The target is an antitoxin Xre/MbcA/ParS-like toxin-binding domain-containing protein from Pseudomonadota.

Target sequence: MTHAQLAQSKVVSGFVDSLQEPRTPYISPKRLSQALGVKVANLAQLTGVHRNTLRNPSSERLQGRMREMVKVISAATELTGDVDKAIYWYRNEPIADYGHRTAAELVAGGQVEAVLAFIRDLENGARG

Starting nanobody, numbered sequentially along the chain: QLQLVESGGGLVQPGGSLRLSCEASGFTTSTSSMGWYRQAPGKQRELVAFIIIEGSTGYADSVKGRFTISRDNAKNTVYLQMNSLRPEDTAIYYCAKSESVLLVRLESGYKYWGKGTPVTVSS

Computed backbone of the complex, before any changes:
């Protein structure tokens, strides 16, 4: 493992750790929204759940959706080396192969595996 | 037609400075992710620095603190300011356009390349 790979691994693990409340296995919606630069209410759109689901932060539906978001952002961070650049990509960069939708839009629409496959293809040196 | 034209290379003594320019046409550098690569004789091409479309930058460890990437939106030009130059910085320097923020650290993610500008650092 090179110095760069070790540094990226620490960046990703630090990001993931920052999203959990102490003494719980759950992702904090508040901490995730802060990392994304959005209000907690906007997580409904990003996770694809109804706003009422946000009232129960530990619900498996919300947690499952947030884990998918974190998985995509973490995979992107391994390529960018920087969580902020990965989040910028996640929210803003159109993906031509998917109708110029962003990763965030695809994840909210349930197409998480398509985004992860896209990232894996890039990581393996393939394009498109 | 997308084109990238590097300039500013030359012969310089160790400890000296050079500023490389990369003038772009056919696209706008302020909405693109751009990188500088270098290739010394007999070696693989390596990433030196990159700048992404929102303006944040990254550098190879070997050049941190000595090199600075920047851009001038009015001139559609990306720069590499190289200070405290060393003989091991001798290479052909290439400017390139990345297709994605995700790809700025991957050589295969740069689809358009300039022809390069040679830099020689020797006494």
């Amino acid at each position: 493992m090179t110095h760069a790979q070790l540094a990226q691994s620490k960046v990703v693990s630090g990001f993931v750790d920052s999203l959990q409340e102490p003494r719980t296995p759950y992702i904090s919606p508040k901490r995730l929204s802060q990392a994304l630069g959005v209000k907690v209410a906007n997580l409904a759109q990003l996770t694809g759940v109804h706003r009422n689901t946000l009232r129960n932060p530990s619900s498996e539906r919300l947690q499952g959706r947030m884990r998918e978001m974190v998985k995509v952002i973490s995979a992107a961070t391994e390529l960018t080396g920087d969580v902020d650049k990965a989040i910028y990509w996640y929210r803003n960069e159109p993906i031509a192969d998917y109708g110029h939708r962003t990763a965030a839009e695809l994840v909210a629409g349930g197409q998480v595996e398509a985004v992860l496959a896209f990232i894996r293809d890039l990581e393996n040196g393939a394009r498109g | 037609q997308l084109q990238l034209v590097e300039s500013g290379g030359g012969l310089v003594q160790p400890g000296g400075s050079l500023r490389l320019s990369c003038e772009a046409s056919g696209f706008t550098t302020s909405t693109s992710s751009m990188g500088w690569y270098r290739q010394a004789p007999g070696k693989q091409r390596e990433l030196v620095a990159f700048i992404i479309i929102e303006g944040s930058t990254g550098y190879a460890d070997s050049v941190k603190g000595r090199f600075t990437i920047s851009r001038d939106n009015a001139k559609n030009t990306v720069y590499l300011q190289m200070n405290s130059l060393r003989p091991e910085d001798t290479a052909i320097y290439y400017c390139a356009k990345s297709e994605s923020v995700l790809l700025v650290r991957l050589e295969s993610g740069y689809k358009y390349w300039g022809k390069g500008t040679p830099v020689t650092v020797s006494s």

All structures and effects on binding are a prediction model's estimates, presumably reasonable but not measured.

The first mutant carries E54D in CDR2, where Glu54 rests against target Tyr88. With E54D, the predicted association with the target seems to hold. Asp54 meets the same ring, so the extra methylene of glutamate appears dispensable. The parent sequence keeps Glu54.

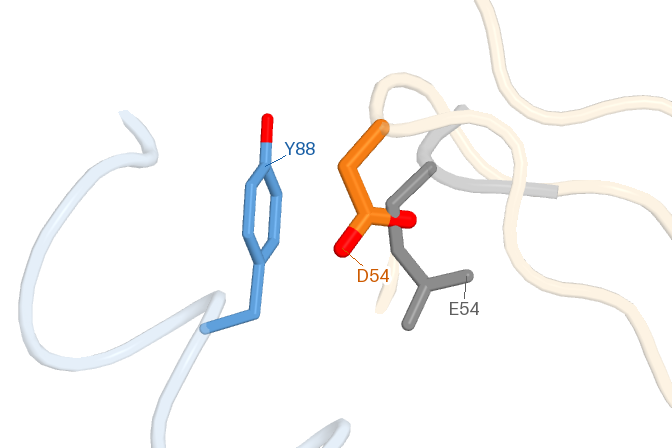
E54D beside target Tyr88, with the old side chain in gray, the new one in orange and the target in blue. Throughout, dashed lines are the polar contacts of just the one model drawn; only those that persist from model to model count as bonds in the text.

I53N changes the neighboring Ile53, which also lies against target Tyr88. The computed verdict is an improved binder. Asn53 keeps the contact and adds a hydrogen bond to the tyrosine, a likely source of the gain. I53N enters the parent sequence.

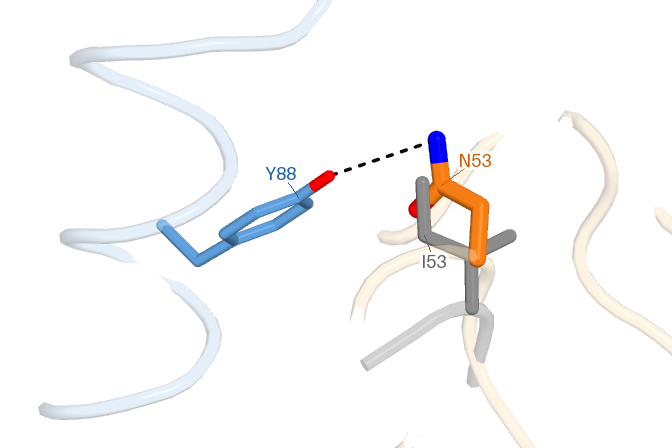
I53N beside target Tyr88.

The next mutant combines E54D, S56Y and V101F. Glu54 contacts target Tyr88, Ser56 grazes target Lys85, and Val101 in CDR3 nestles among target Lys85, Tyr88 and Trp89, with a backbone hydrogen bond to target Glu93. The model reports greatly impaired binding, and no reliable pose emerges. Since E54D alone is tolerated, crowding by one or both new aromatic rings is the likelier cause.

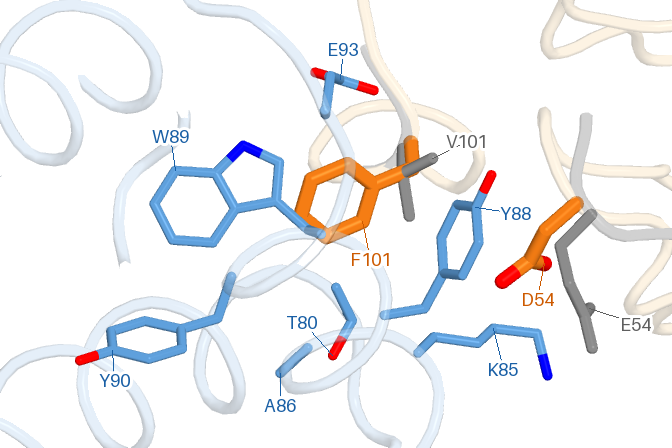
V101F and E54D overlaid on the parent pose, with target Lys85, Tyr88, Trp89 and Glu93.

L102K replaces a CDR3 leucine that touches target Ala76, Leu79, Trp89 and Leu122. For this mutant, binding is predicted to deteriorate sharply. The model cannot place the binder with confidence, plausibly because a charged amine would have to shed water to enter this hydrophobic patch.

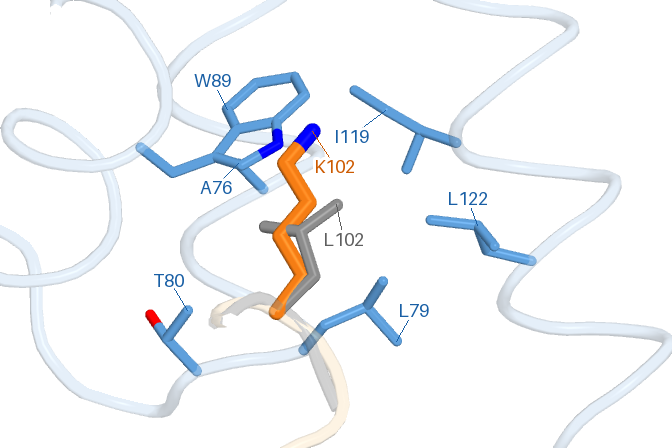
L102K overlaid on the parent pose, with target Ala76, Leu79, Trp89 and Leu122.

E54I puts a branched hydrocarbon where Glu54 meets target Tyr88. Compared with the parent sequence, the mutant shows a large loss of predicted affinity and has no dependable binding mode. Since glutamate and aspartate both serve here, the position may need an acidic, or at least polar, group.

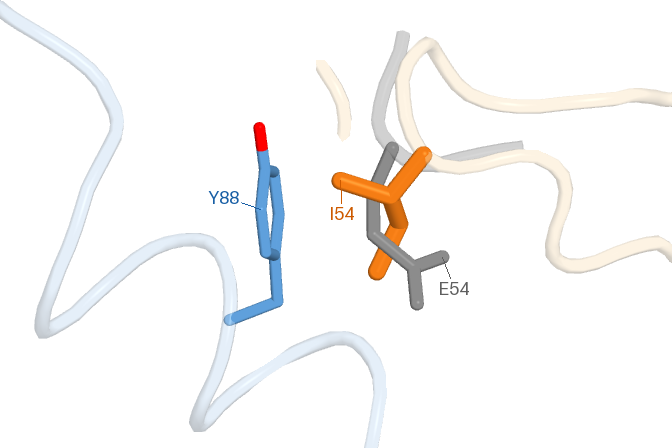
E54I beside target Tyr88.

N53L replaces the asparagine that leans on target Tyr88 and hydrogen-bonds to it. With N53L, the modelled association seems to deteriorate severely, and the pose becomes uncertain. The lost hydrogen bond is probably only part of the reason, since Ile53 docks without it. Leucine branches farther from the backbone and may fit poorly.

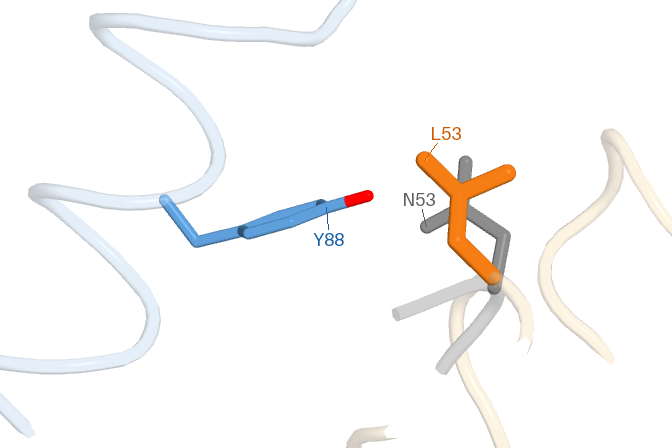
N53L beside target Tyr88.

V101Y enlarges the valine seated against target Lys85, Tyr88 and Trp89. The predicted verdict is a badly impaired binder, with no trustworthy placement. The space among these helical target residues probably accommodates a small aliphatic group but not a phenol ring.

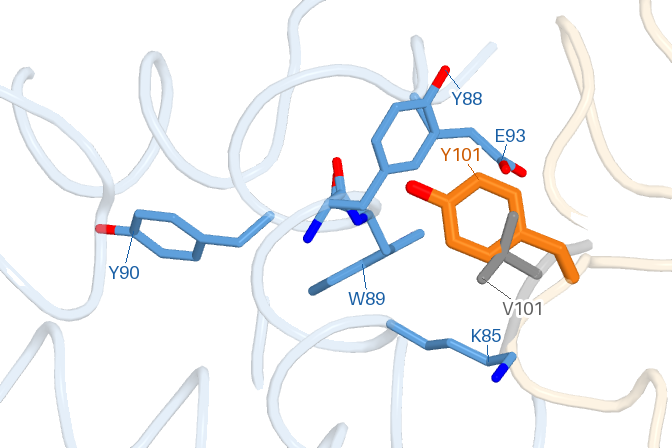
V101Y with target Lys85, Tyr88, Trp89 and Glu93.

L102H puts an imidazole where Leu102 contacts target Ala76, Leu79, Trp89 and Leu122. The model returns much weaker binding and does not settle on a complex. As with lysine, a polar side chain seems a poor match for this nonpolar surface. The parent sequence still carries only I53N.

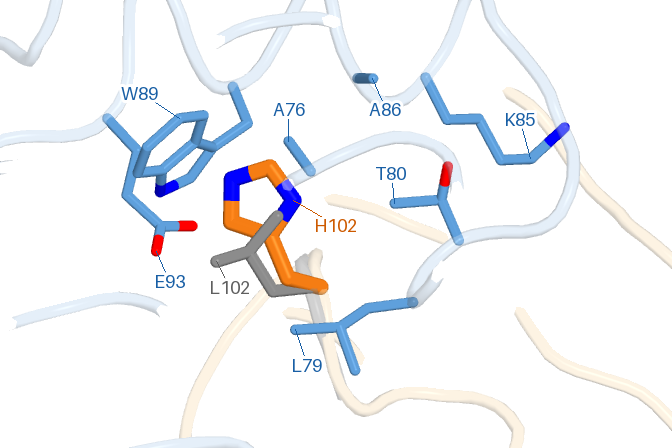
L102H overlaid on the parent pose, with target residues including Ala76, Leu79 and Trp89.

S33I alters CDR1, where Ser33 makes no consistent contact with the target. For this mutant, binding is expected to improve. Ile33 only brushes target Glu93, while binder Arg105 gains a hydrogen bond to the backbone of target Thr80. The benefit may be indirect, with isoleucine supporting the conformation of CDR3. S33I is carried forward.

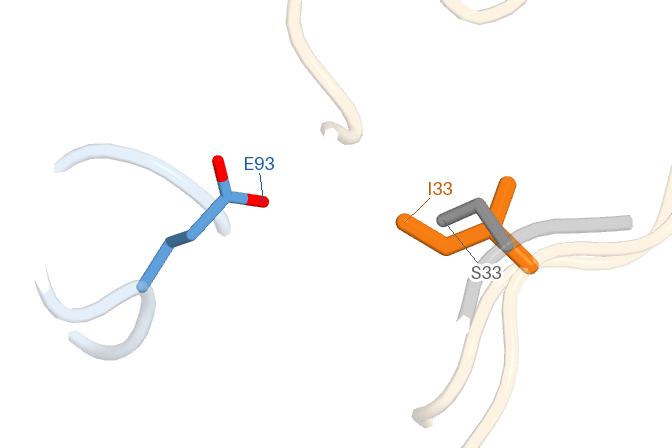
S33I beside target Glu93.

E99R, S100A and S108T change CDR3 together. Glu99 lightly touches target Glu93, Ser100 hydrogen-bonds to that same residue, and Ser108 sits against target Ala126 and hydrogen-bonds to its backbone. Relative to the parent sequence, computed affinity falls steeply, leaving no credible pose. Alanine lacks the hydroxyl that can bond to a carboxylate, but the charge reversal at 99 or the added methyl at 108 could matter as much.

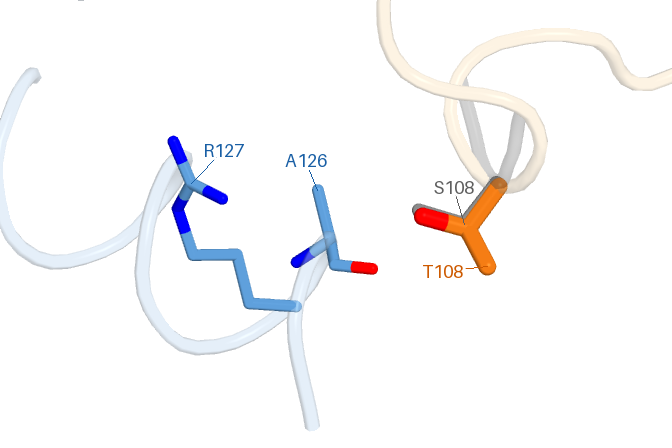
S108T overlaid on the parent pose, with target Ala126 and Arg127.

N53S, E54D and S56R all fall in CDR2. Asn53 and Glu54 contact target Tyr88, the former with a hydrogen bond, and Ser56 skims target Lys85. With these mutations, the predicted association seems to deteriorate greatly, and the docking is unresolved. Ser53 may be too short to keep the bond, and Arg56 may repel target Lys85, though neither is tested alone.

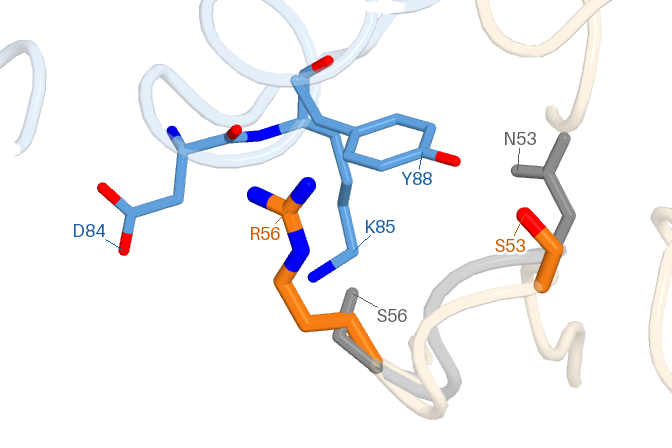
N53S and S56R overlaid on the parent pose, with target Asp84, Lys85 and Tyr88.

Another mutant joins T29V, N53P and E54D. Thr29 in CDR1 has no stable target contact, while Asn53 and Glu54 engage target Tyr88 as before. The modelled verdict is an improved binder. Pro53 and Asp54 both lie against the tyrosine, the hydrogen bond from position 53 is gone, and Val29 gains no steady contact. Proline might hold the loop in a favorable shape, but the credit cannot be assigned to one mutation. All three enter the parent sequence.

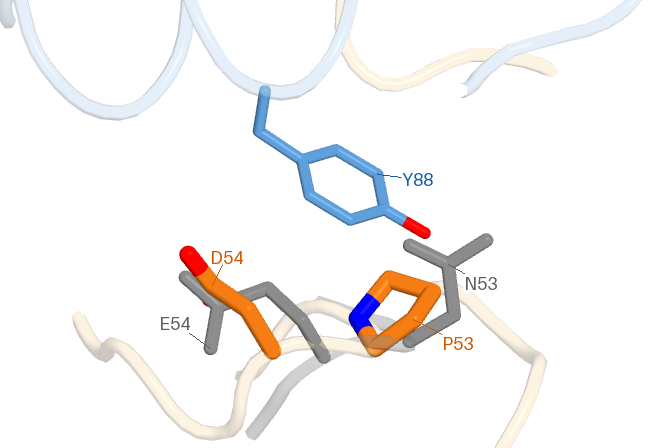
N53P and E54D beside target Tyr88.

I33H replaces the isoleucine that just reaches target Glu93. The model output is strongly impaired binding. His33 forms a hydrogen bond to that glutamate, yet binder Arg105 loses a salt bridge that it makes with target Asp82 in the parent. This again suggests that position 33 influences how CDR3 sits, and that a new hydrogen bond need not repay a disturbance elsewhere. Ile33 stays.

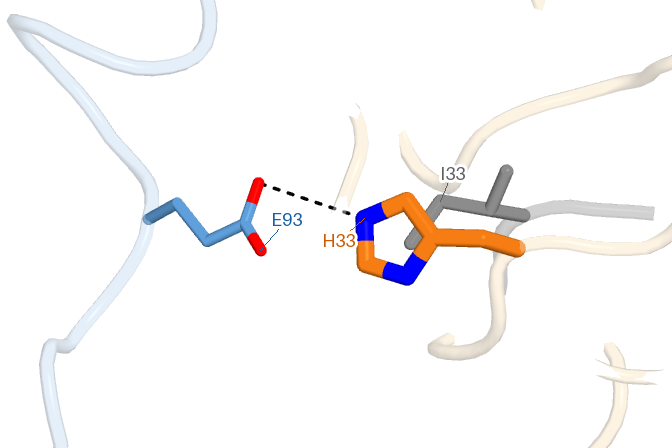
I33H beside target Glu93.

S56E, V101G and L106E come as a set. Ser56 now rests on target Lys85, Val101 sits among target Lys85, Tyr88 and Trp89, and Leu106 in CDR3 grazes target Ala126 and Arg127. For this mutant, binding is predicted to worsen drastically, with no well-defined complex. Glycine would remove the valine's packing and loosen the loop, although the two new charges may contribute.

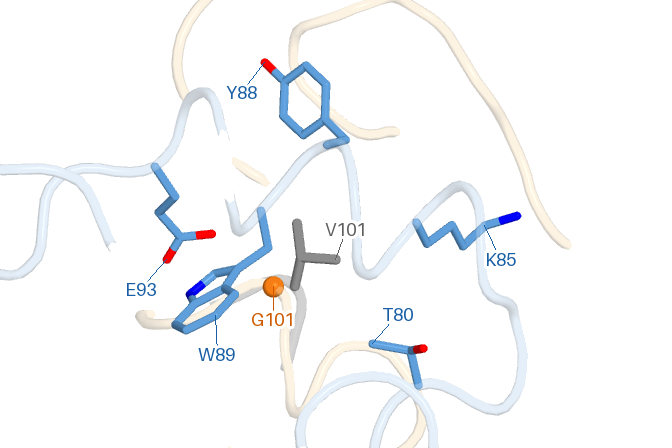
V101G with target Thr80, Lys85, Tyr88, Trp89 and Glu93.

P53L, V101H and S108I replace the proline on target Tyr88, the valine against target Lys85, Tyr88 and Trp89, and the serine bonded to the backbone of target Ala126. Against the parent sequence, the mutant shows a large loss of modelled affinity and cannot be reliably positioned. Leucine at 53 and a ring at 101 echo earlier unfavorable mutants, and Ile108 has no hydroxyl, so any of the three could be responsible.

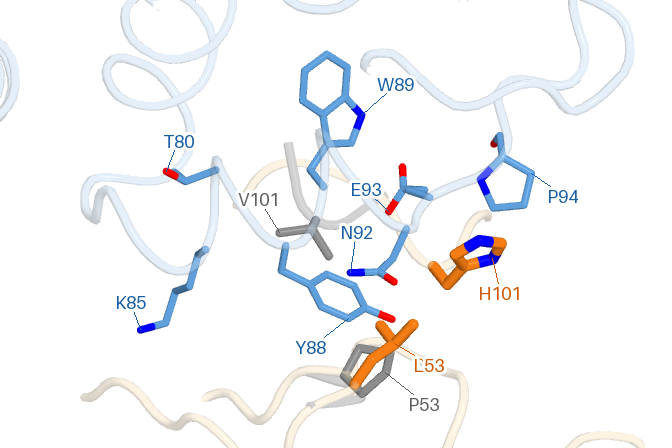
V101H and P53L overlaid on the parent pose, with target Lys85, Tyr88, Trp89 and Glu93.

I52F enlarges a CDR2 isoleucine that contacts target Lys85 and Tyr88. With I52F, the computed association seems to deteriorate substantially. Phe52 keeps only the lysine contact, binder Pro53 comes away from target Tyr88, and binder Arg105 loses its salt bridge to target Asp82. The ring probably shifts the binder enough to disturb both loops. Ile52 stays.

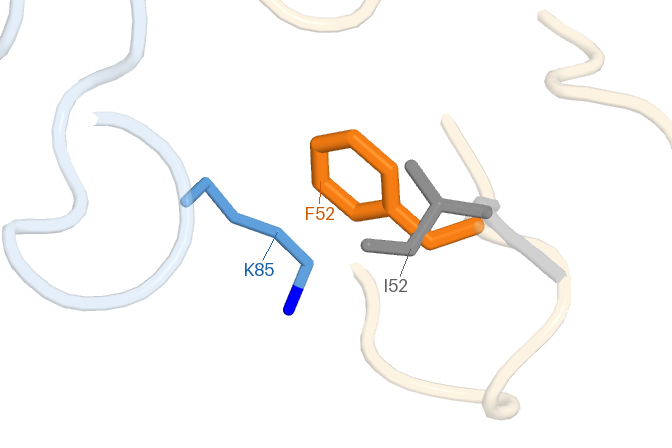
I52F beside target Lys85, with the parent overlaid on the mutant's pose.

The best design carries T29V, S33I, I53P and E54D relative to the start, and is predicted to bind far better, with a confidently modelled interface.

Final sequence: QLQLVESGGGLVQPGGSLRLSCEASGFTVSTSIMGWYRQAPGKQRELVAFIIPDGSTGYADSVKGRFTISRDNAKNTVYLQMNSLRPEDTAIYYCAKSESVLLVRLESGYKYWGKGTPVTVSS

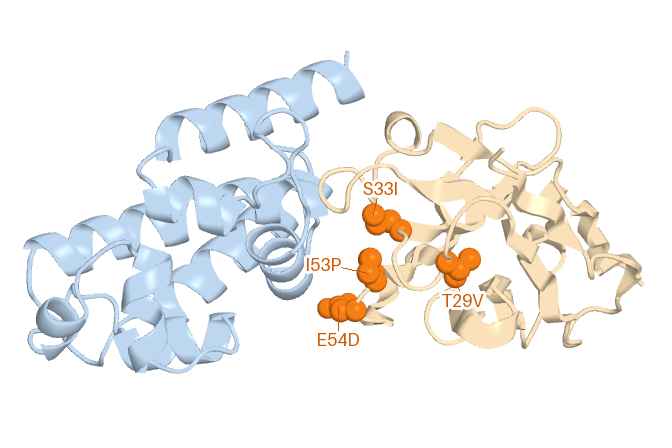
The final complex, with the target in pale blue, the binder in pale orange and side chains that differ from the start as orange spheres.

The predictions favor a binder that lays aliphatic CDR3 side chains on the target's helices: a compact Val101 against target Lys85, Tyr88 and Trp89, Leu102 against target Ala76, Trp89 and Leu122, and Leu103 against target Leu122 and Ala126. Polar contacts flank them, from Ser100 to target Glu93, from Arg105 to target Thr80 and Asp82, and from Ser108 to the backbone of target Ala126.

In CDR2, they favor Ile52, proline or asparagine at 53 and an acidic residue at 54 around target Tyr88, while Phe50, Ser56 and the backbone of Thr57 meet target Lys85. In CDR1, isoleucine at 33 is preferred to serine or histidine. The substitutions to avoid are aromatic rings at 52 and 101, charged or polar residues at 102, leucine at 53 and isoleucine at 54.